# Substitutions in a nanobody modelled against FUM1

The target is the highly reducing polyketide synthase FUM1 of the Colletotrichum orbiculare species complex, possibly just one of its domains.

Target sequence: MSNEELSRAVRELSSNIVSLQSDETTSFLATHIGKTLCEFQLRREPGLDLQARLTDIGMDSLVSIEIRAWIRQWLGVDLATLENVGSGNLHKLAVTVQKRMMIAKHNSKT

Starting nanobody, numbered sequentially along the chain: EVQLVESGGGVVQPGGSLRLSCVASRITIDGRAMAWYRQTPGNQRDWLATIYSRFSPVYADSVKGRFTVSRDNAKNTVYLQMNSLRPEDTALYYCRDEQEGYWGQGTLVTVSS

Backbone model:
Amino acid sequence: MSNEELSRAVRELSSNIVSLQSDETTSFLATHIGKTLCEFQLRREPGLDLQARLTDIGMDSLVSIEIRAWIRQWLGVDLATLENVGSGNLHKLAVTVQKRMMIAKHNSKT
Amino acid sequence: EVQLVESGGGVVQPGGSLRLSCVASRITIDGRAMAWYRQTPGNQRDWLATIYSRFSPVYADSVKGRFTVSRDNAKNTVYLQMNSLRPEDTALYYCRDEQEGYWGQGTLVTVSS
Repeated sequence: MSNEELSRAVRELSSNIVSLQSDETTSFLATHIGKTLCEFQLRREPGLDLQARLTDIGMDSLVSIEIRAWIRQWLGVDLATLENVGSGNLHKLAVTVQKRMMIAKHNSKT
Repeated sequence: EVQLVESGGGVVQPGGSLRLSCVASRITIDGRAMAWYRQTPGNQRDWLATIYSRFSPVYADSVKGRFTVSRDNAKNTVYLQMNSLRPEDTALYYCRDEQEGYWGQGTLVTVSS
């Protein structure tokens, strides 16, 4: 799935709050964020585990800057500095992104 | 207790096909992301594909176009159709419930001439 196709799927999620809240959405986001983290390190997705610690899949200070910019560009979410993307695993990062998508949808309705 | 039981592994020649099954007990797969992984000795488990109720399946680049994941909710079963098999596809294949992280015991696929 290209980044453009992913962005389209994310916009469809924003139109359906039930889908946006689901555990399947968490897995979907985790998978795509994980694939992108592997790409930033010039790796093909060998051993991608959605429960792996971010540091085990190569999250460091440089990669965290790159993935935050990518998440803003393609998923439409700007992760705040108060959210610690370096302390968890891929699943927890996806939950954080998912929660921010729900907040953005709520604000656009007001 | 929750069980995931993979089957359908075996020995096949390069270019051949196999269909793997994963039967779930004590959970319903409907509404859950279910995934396939594989592992070779001394390596971590590699993600291959995830099937959803609400999204199109997603595939690792290494298997895209050759592998197809599907589900039959009435049988509580997930399938992996593997085509155009190559020696590097030789591995122990696992299914996984991505919601709670349950693993099966695996089914062995050997691709050799």

Every structure and binding outcome here comes from computation, and none is measured.

## The CDRs around target Asp23 to Phe28

The first mutant combines R32K in CDR1 with Q99T in CDR3. Binder Arg32 only grazes target Glu24, while binder Gln99 packs against target Asp23. When the pair is introduced into the starting design, predicted binding improves. Lys32 and Thr99 make much the same contacts as their predecessors, leaving the gain unexplained. Both substitutions enter the baseline, the best design so far.

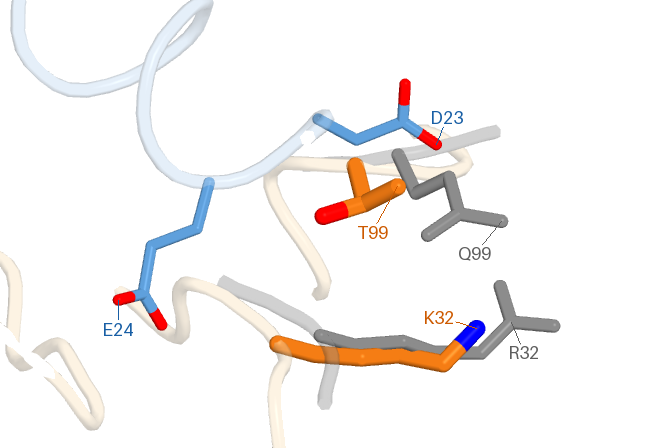
R32K and Q99T beside target Asp23 and Glu24, with old side chains in gray, new ones in orange and target residues in blue. These views use one predicted model apiece and draw its polar contacts as dashes; the description keeps to bonds found in a majority of the models.

F55N replaces a CDR2 ring that rests against target Leu13, Glu24, Thr25 and Phe28. Modelling suggests that the binder loses much of its affinity, and no reliable bound arrangement emerges. A small polar amide probably cannot cover the nonpolar surface of Leu13 and Phe28 as phenylalanine does.

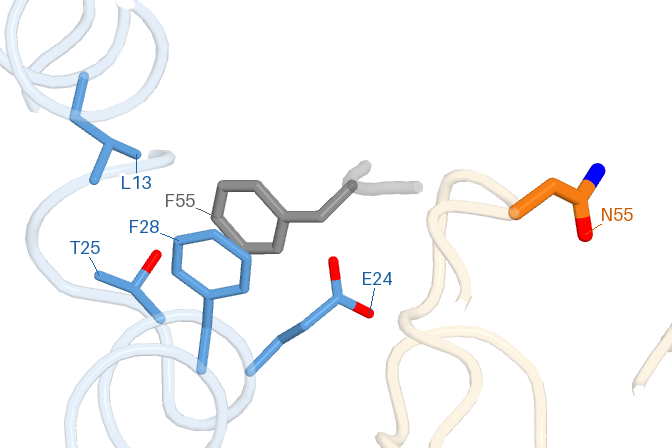
F55N laid onto the earlier design's pose, with target Leu13, Glu24, Thr25 and Phe28.

E98Q and E100Y both alter CDR3, where Glu98 brushes target Ser27 and Leu50 and Glu100 has no lasting contact. Engineered into the baseline, they tighten predicted binding. Neither new side chain engages the target more closely, but binder Tyr37 now packs on target Leu48, and binder Trp47 forms a backbone hydrogen bond with target Pro46. Shedding negative charge near target Asp23, Glu24 and Asp49 may help, though neither substitution is tested alone. Both are carried forward.

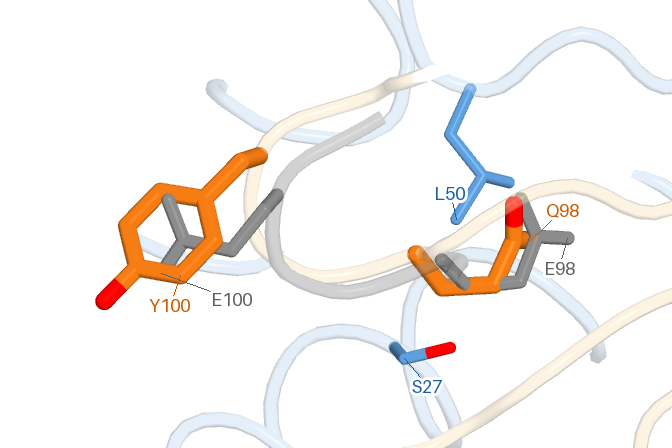
E98Q and E100Y with target Ser27 and Leu50.

## CDR2 along the target helix

The next mutant pairs Y52N with R54F. Binder Tyr52 lies against target Glu24, Ser27 and Phe28, while binder Arg54 hydrogen-bonds to target Ser19 and, through its backbone, to Glu24. With both in place, predicted binding declines sharply, and the model cannot place the nanobody with confidence. Losing either the ring's packing or the arginine's polar tip could contribute.

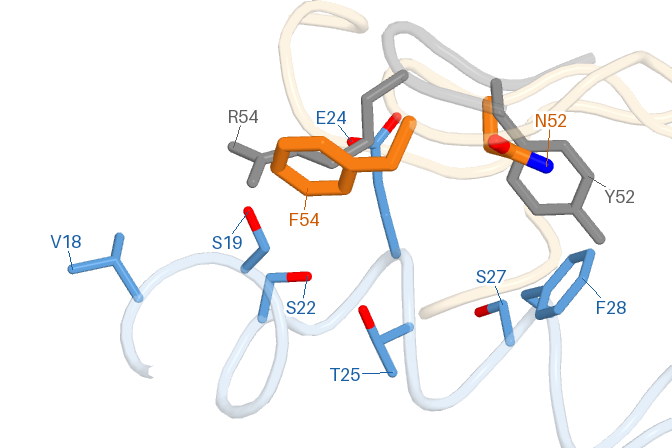
Y52N and R54F near target Ser19, Glu24, Ser27 and Phe28.

T50Y enlarges a binder residue that only skims target Ser27 and Thr31, and the accompanying R54V removes the side chain that reaches target Ser19. Modelling suggests a loss of affinity. Tyr50 packs on target Thr31 and hydrogen-bonds to the Leu48 backbone, and Val54 keeps the backbone bond to Glu24. However, the Ser19 bond disappears, as do the recently gained contacts of binder Tyr37 and Trp47. The bulky tyrosine may buy its contacts at its neighbours' expense, although the valine could share the blame.

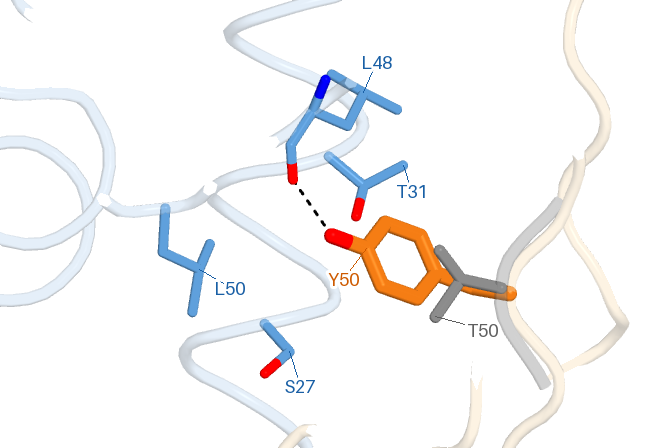
T50Y among target Ser27, Thr31, Leu48 and Leu50.

Y52R changes only the binder ring lying on target Glu24, Ser27 and Phe28. Engineered into the baseline, it greatly loosens predicted binding, leaving no dependable pose. A positive charge might seem a good partner for Glu24, but the site apparently needs the shape and packing of the ring more.

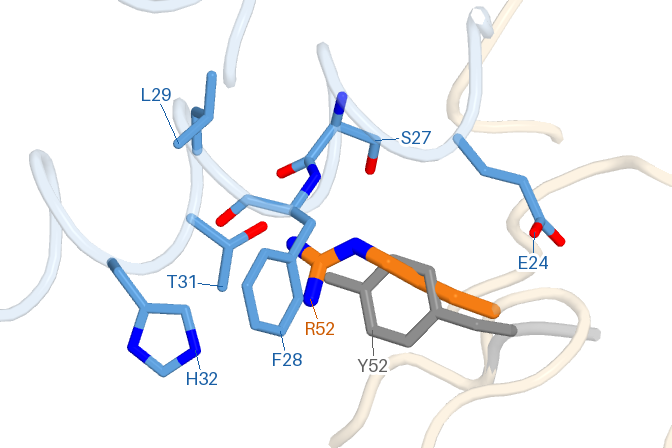
Y52R laid onto the earlier design's pose, with target Glu24, Ser27, Phe28 and Thr31.

R54K is a conservative change to the binder residue that bonds with target Ser19 and Glu24. When it is introduced, predicted binding holds steady. Lys54 keeps the backbone bond to Glu24 but loses Ser19, and binder Thr99 slips off target Asp23. The Ser19 bond therefore looks dispensable, at least while the side chain stays long and positive. With no clear gain, the baseline keeps Arg54.

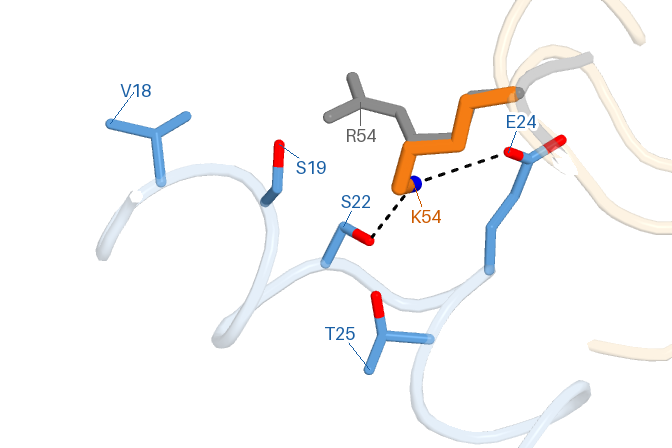
R54K near target Ser19, Ser22 and Glu24.

## CDR2 and the target loop around Asp49

Y52K comes with R96H, altering both the binder ring on the target helix and a CDR3 arginine that forms a salt bridge with target Asp49. Modelling suggests a large drop in affinity, with no trustworthy complex. Histidine is shorter than arginine and mostly uncharged, so it is a poor substitute in a salt bridge. Still, the result with Y52R suggests that losing Tyr52 could be enough.

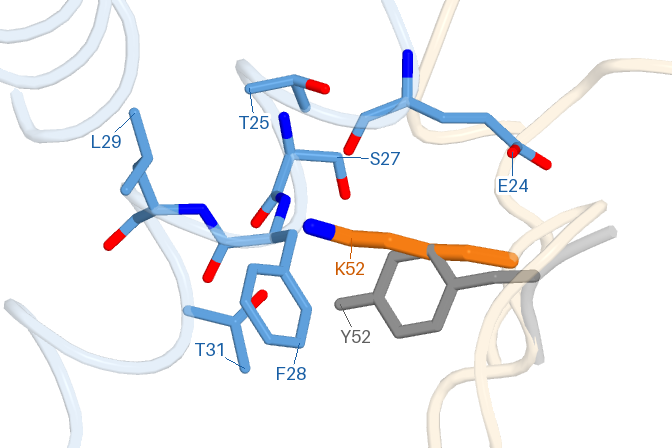
Y52K laid onto the earlier design's pose, with target Glu24, Ser27, Phe28 and Thr31.

S53A and R54N change neighbouring binder residues. Ser53 hydrogen-bonds to target Glu24 through both backbone and side chain, and Arg54 bonds with Glu24 and Ser19. Built into the baseline, the pair severely weakens predicted binding, and no convincing pose remains. Removing the hydroxyl while shortening and neutralizing its neighbour may undermine the loop's hold on Glu24, but the two effects cannot be separated.

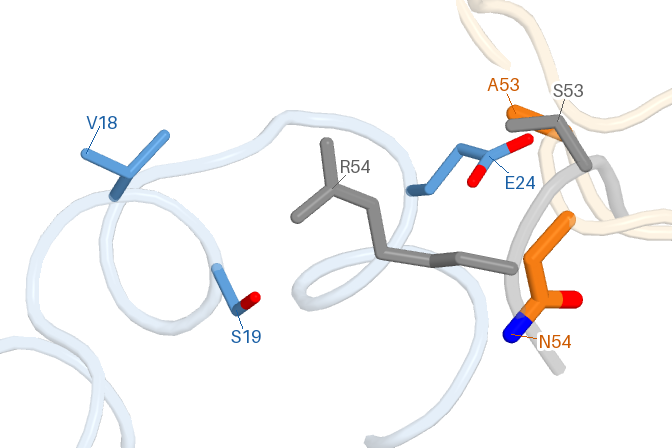
S53A and R54N laid onto the earlier design's pose, with target Val18, Ser19 and Glu24.

Y59P replaces a binder residue whose backbone hydrogen-bonds to target Lys35, while R96L replaces the partner of target Asp49. When both are introduced, predicted binding is about unchanged. Pro59 only grazes Lys35, Leu96 makes no lasting contact, and binder Tyr37 leaves target Leu48. Meanwhile, binder Ala33, Asp46 and Tyr100 pick up target Glu24, Pro46 and Asp23, respectively. These gains may offset the losses, or the salt bridge may simply be worth little. Neither substitution is kept.

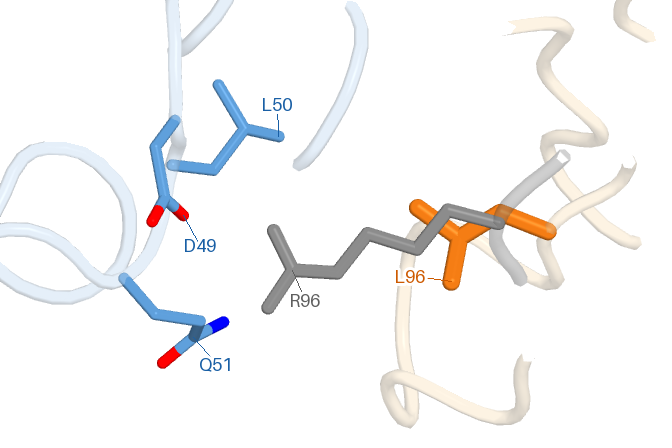
R96L beside target Asp49, Leu50 and Gln51.

## CDR1, CDR2 and CDR3 around target Glu24

Y52Q and F55M replace both binder rings that meet target Phe28, including the one that reaches Leu13. Modelling suggests that affinity falls steeply, and the binding mode becomes uncertain. Methionine is still hydrophobic, but two flexible chains probably cannot reproduce the broad surface of two rings. The pairing leaves methionine's own effect unknown.

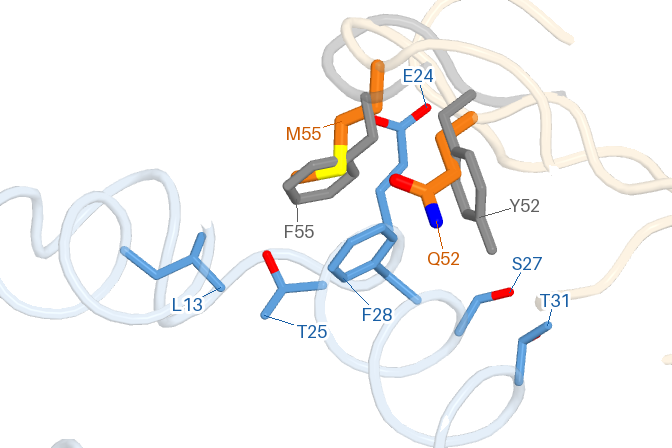
Y52Q and F55M laid onto the earlier design's pose, with target Leu13, Glu24, Ser27 and Phe28.

G31S adds a side chain where CDR1 lightly touches target Glu24, and R96T again replaces the arginine paired with target Asp49. Engineered into the baseline, they preserve predicted binding. Ser31 remains peripheral, Thr96 has no steady partner, and binder Tyr59 loses its bond to target Lys35. Binder Ala33 and Arg54 gain packing on target Glu24, as does Trp47 on target Glu45. Once more the salt bridge appears expendable. The baseline is unchanged.

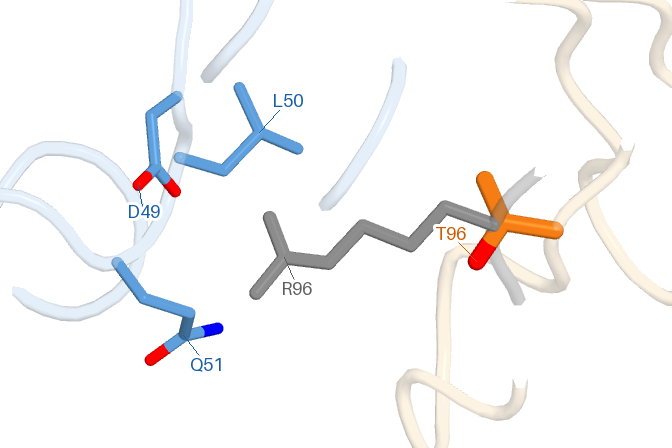
R96T beside target Asp49, Leu50 and Gln51.

A33I and S53Y both add bulk. Binder Ala33 sits lightly against target Glu24 and Ser27, and binder Ser53 hydrogen-bonds to Glu24. When they are introduced, predicted binding declines. Ile33 packs on Glu24 and Ser27, and binder Val58 gains target Thr31, but Tyr53 keeps only the backbone bond. Binder Tyr37, Trp47 and Thr99 lose contacts with target Leu48, Pro46 and Asp23. One or both larger side chains may nudge the nanobody out of position.

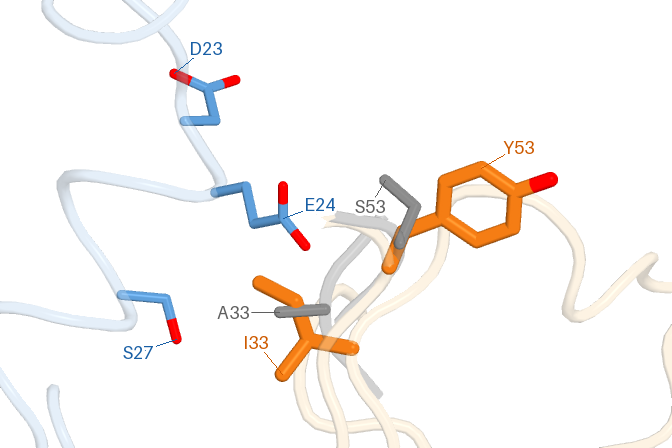
A33I and S53Y with target Asp23, Glu24 and Ser27.

A33N makes that same lightly touching binder position polar, while F55W enlarges the ring against target Leu13 and Phe28. Modelling suggests a heavy loss of affinity and offers no credible pose. Tryptophan may be too large for the space phenylalanine fills, but Asn33 could also be responsible.

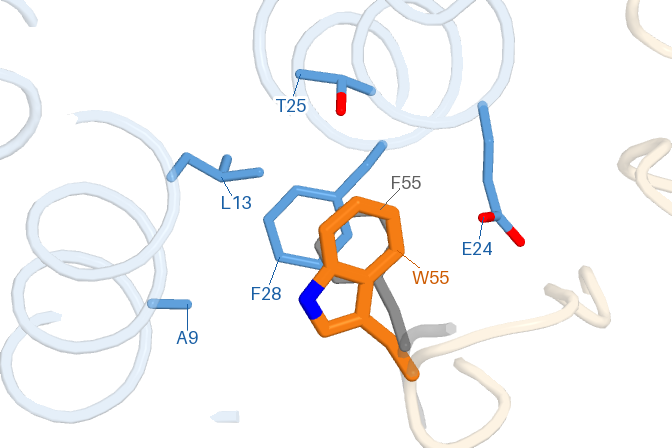
F55W with target Ala9, Leu13, Glu24, Thr25 and Phe28.

S53D replaces the binder hydroxyl bonded to target Glu24, and Q98S shortens a binder residue that brushes target Ser27 and Leu50. Built into the baseline, they leave predicted binding roughly intact. Asp53 keeps only the backbone bond and puts a negative charge near Glu24, while Ser98 remains marginal. Binder Val58 gains target Thr31, and Tyr37 loses target Leu48. Tolerance of the like charge suggests that compact size and the backbone bond matter more at position 53 than the hydroxyl. Neither change is adopted.

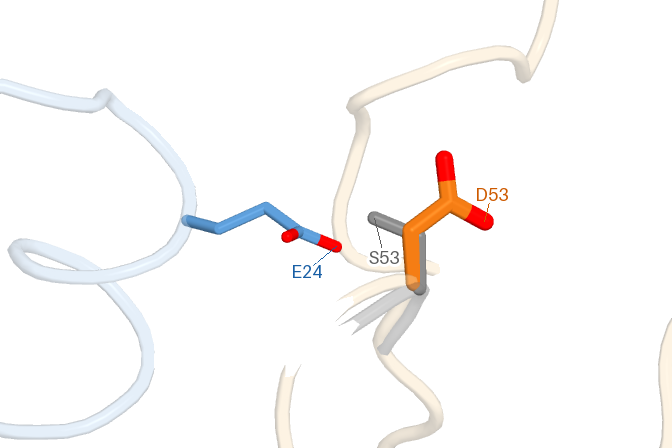
S53D beside target Glu24.

## CDR2 from target Phe28 to Lys35

Y52K returns alongside Y59Q, changing the binder ring near target Phe28 and the residue whose backbone bonds to target Lys35. When both are introduced, predicted binding drops steeply, with no reliable pose. Lys52 is the likelier cause, since it recurs from an earlier weak mutant, whereas position 59 has accepted even proline.

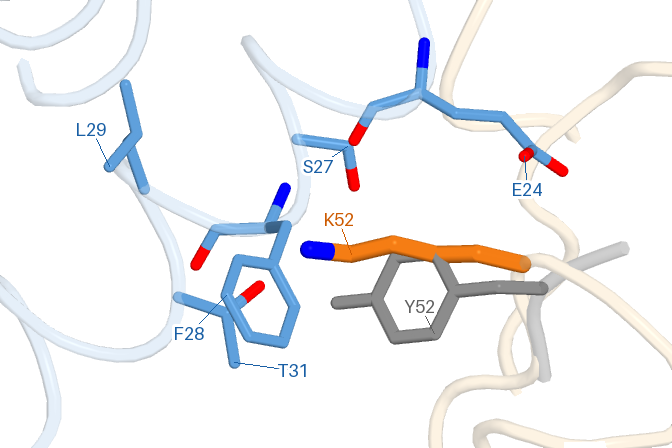
Y52K laid onto the earlier design's pose, with target Glu24, Ser27, Phe28, Leu29 and Thr31.

Y52F removes just the hydroxyl from the binder ring on target Ser27 and Phe28, while F55E puts an acid in place of the ring on target Leu13, Glu24 and Phe28. Modelling suggests that much of the affinity is lost, and the complex is poorly defined. A carboxylate facing nonpolar residues and another acid is a plausible cause, so this mutant cannot tell us whether Tyr52 needs its hydroxyl.

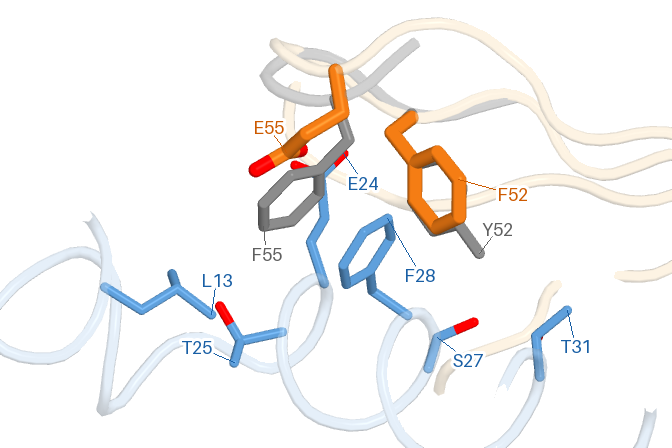
Y52F and F55E laid onto the earlier design's pose, with target Leu13, Glu24, Ser27 and Phe28.

Y52L, on its own, puts a branched hydrophobic side chain where binder Tyr52 meets target Glu24, Ser27 and Phe28. Engineered into the baseline, it loosens predicted binding drastically, and no firm pose is found. Hydrophobicity alone seems insufficient, so the flat ring, its reach or its hydroxyl probably matters.

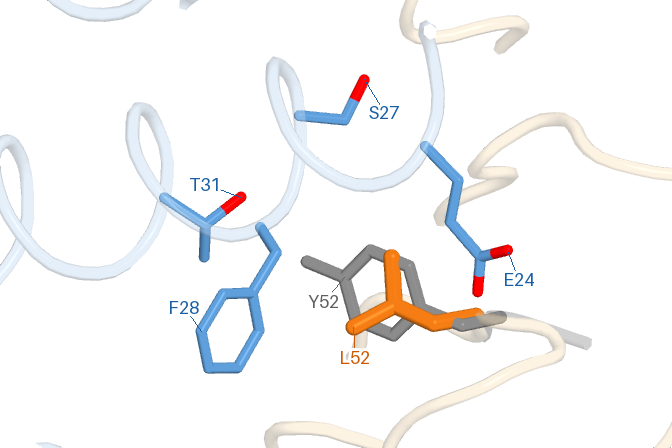
Y52L with target Glu24, Ser27, Phe28 and Thr31.

V58D replaces a binder valine that packs against target His32 and Lys35 in the baseline. When it is introduced, predicted binding improves greatly. Asp58 still packs on His32 and now hydrogen-bonds to it. Binder Arg54 gains packing on target Glu24, and binder Gln98 forms a backbone bond to target Ser27. Some packing is lost: binder Tyr37 on target Leu48, Trp47 on Thr31, and Tyr52 on Glu24. The likely advantage is that a carboxylate gives the histidine a polar partner, which valine cannot do. The positive charge of nearby Lys35 may also help. This mutant becomes the baseline.

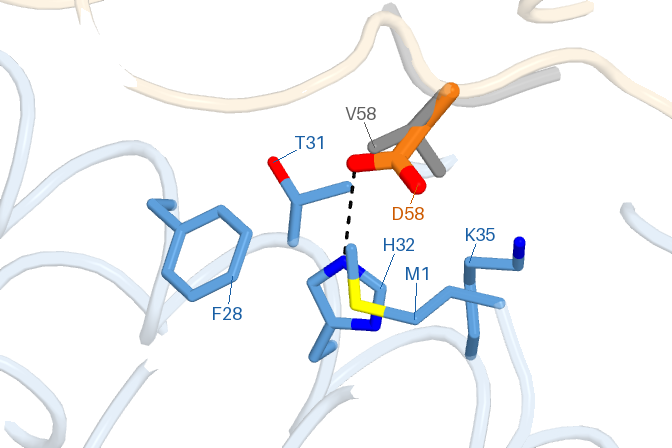
V58D with target Phe28, Thr31, His32 and Lys35.

## The interface as a whole

The best design carries R32K, V58D, E98Q, Q99T and E100Y. It has a confidently modelled interface and is predicted to bind far better than the starting nanobody.

Final sequence: EVQLVESGGGVVQPGGSLRLSCVASRITIDGKAMAWYRQTPGNQRDWLATIYSRFSPDYADSVKGRFTVSRDNAKNTVYLQMNSLRPEDTALYYCRDQTYGYWGQGTLVTVSS

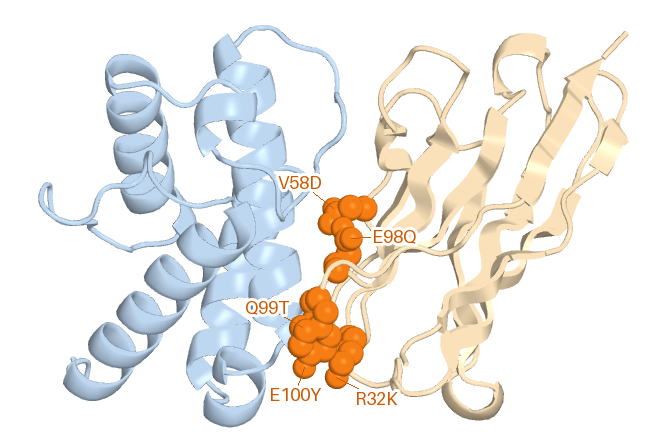
The final complex, with the target in pale blue, the binder in pale orange and side chains that differ from the start as orange spheres.

The predictions favor an interface built around CDR2. They favor tyrosine at binder position 52 against target Phe28, phenylalanine at 55 against Leu13, Glu24, Thr25 and Phe28, and aspartate at 58 bonded to His32. Between the rings, they favor a compact residue at 53 and arginine or lysine at 54, with both backbones bonded to target Glu24.

Around this core, binder Lys32 forms a salt bridge with target Asp23, and Thr99 packs on the same residue. Framework Trp47 rests on target Lys35 and Leu48, while Tyr37 bonds to the Leu48 backbone. Neutral residues at binder positions 98 and 100 are favored as a pair over glutamates. The salt bridge from binder Arg96 to target Asp49 appears optional.

Above all, the predictions argue against replacing either CDR2 ring. Every mutant that does so fares far worse, although only Y52R, Y52L and F55N isolate the effect. Bulky residues at binder positions 33, 50 and 53 also look unfavorable, on the weaker evidence of paired substitutions, even where they add contacts of their own.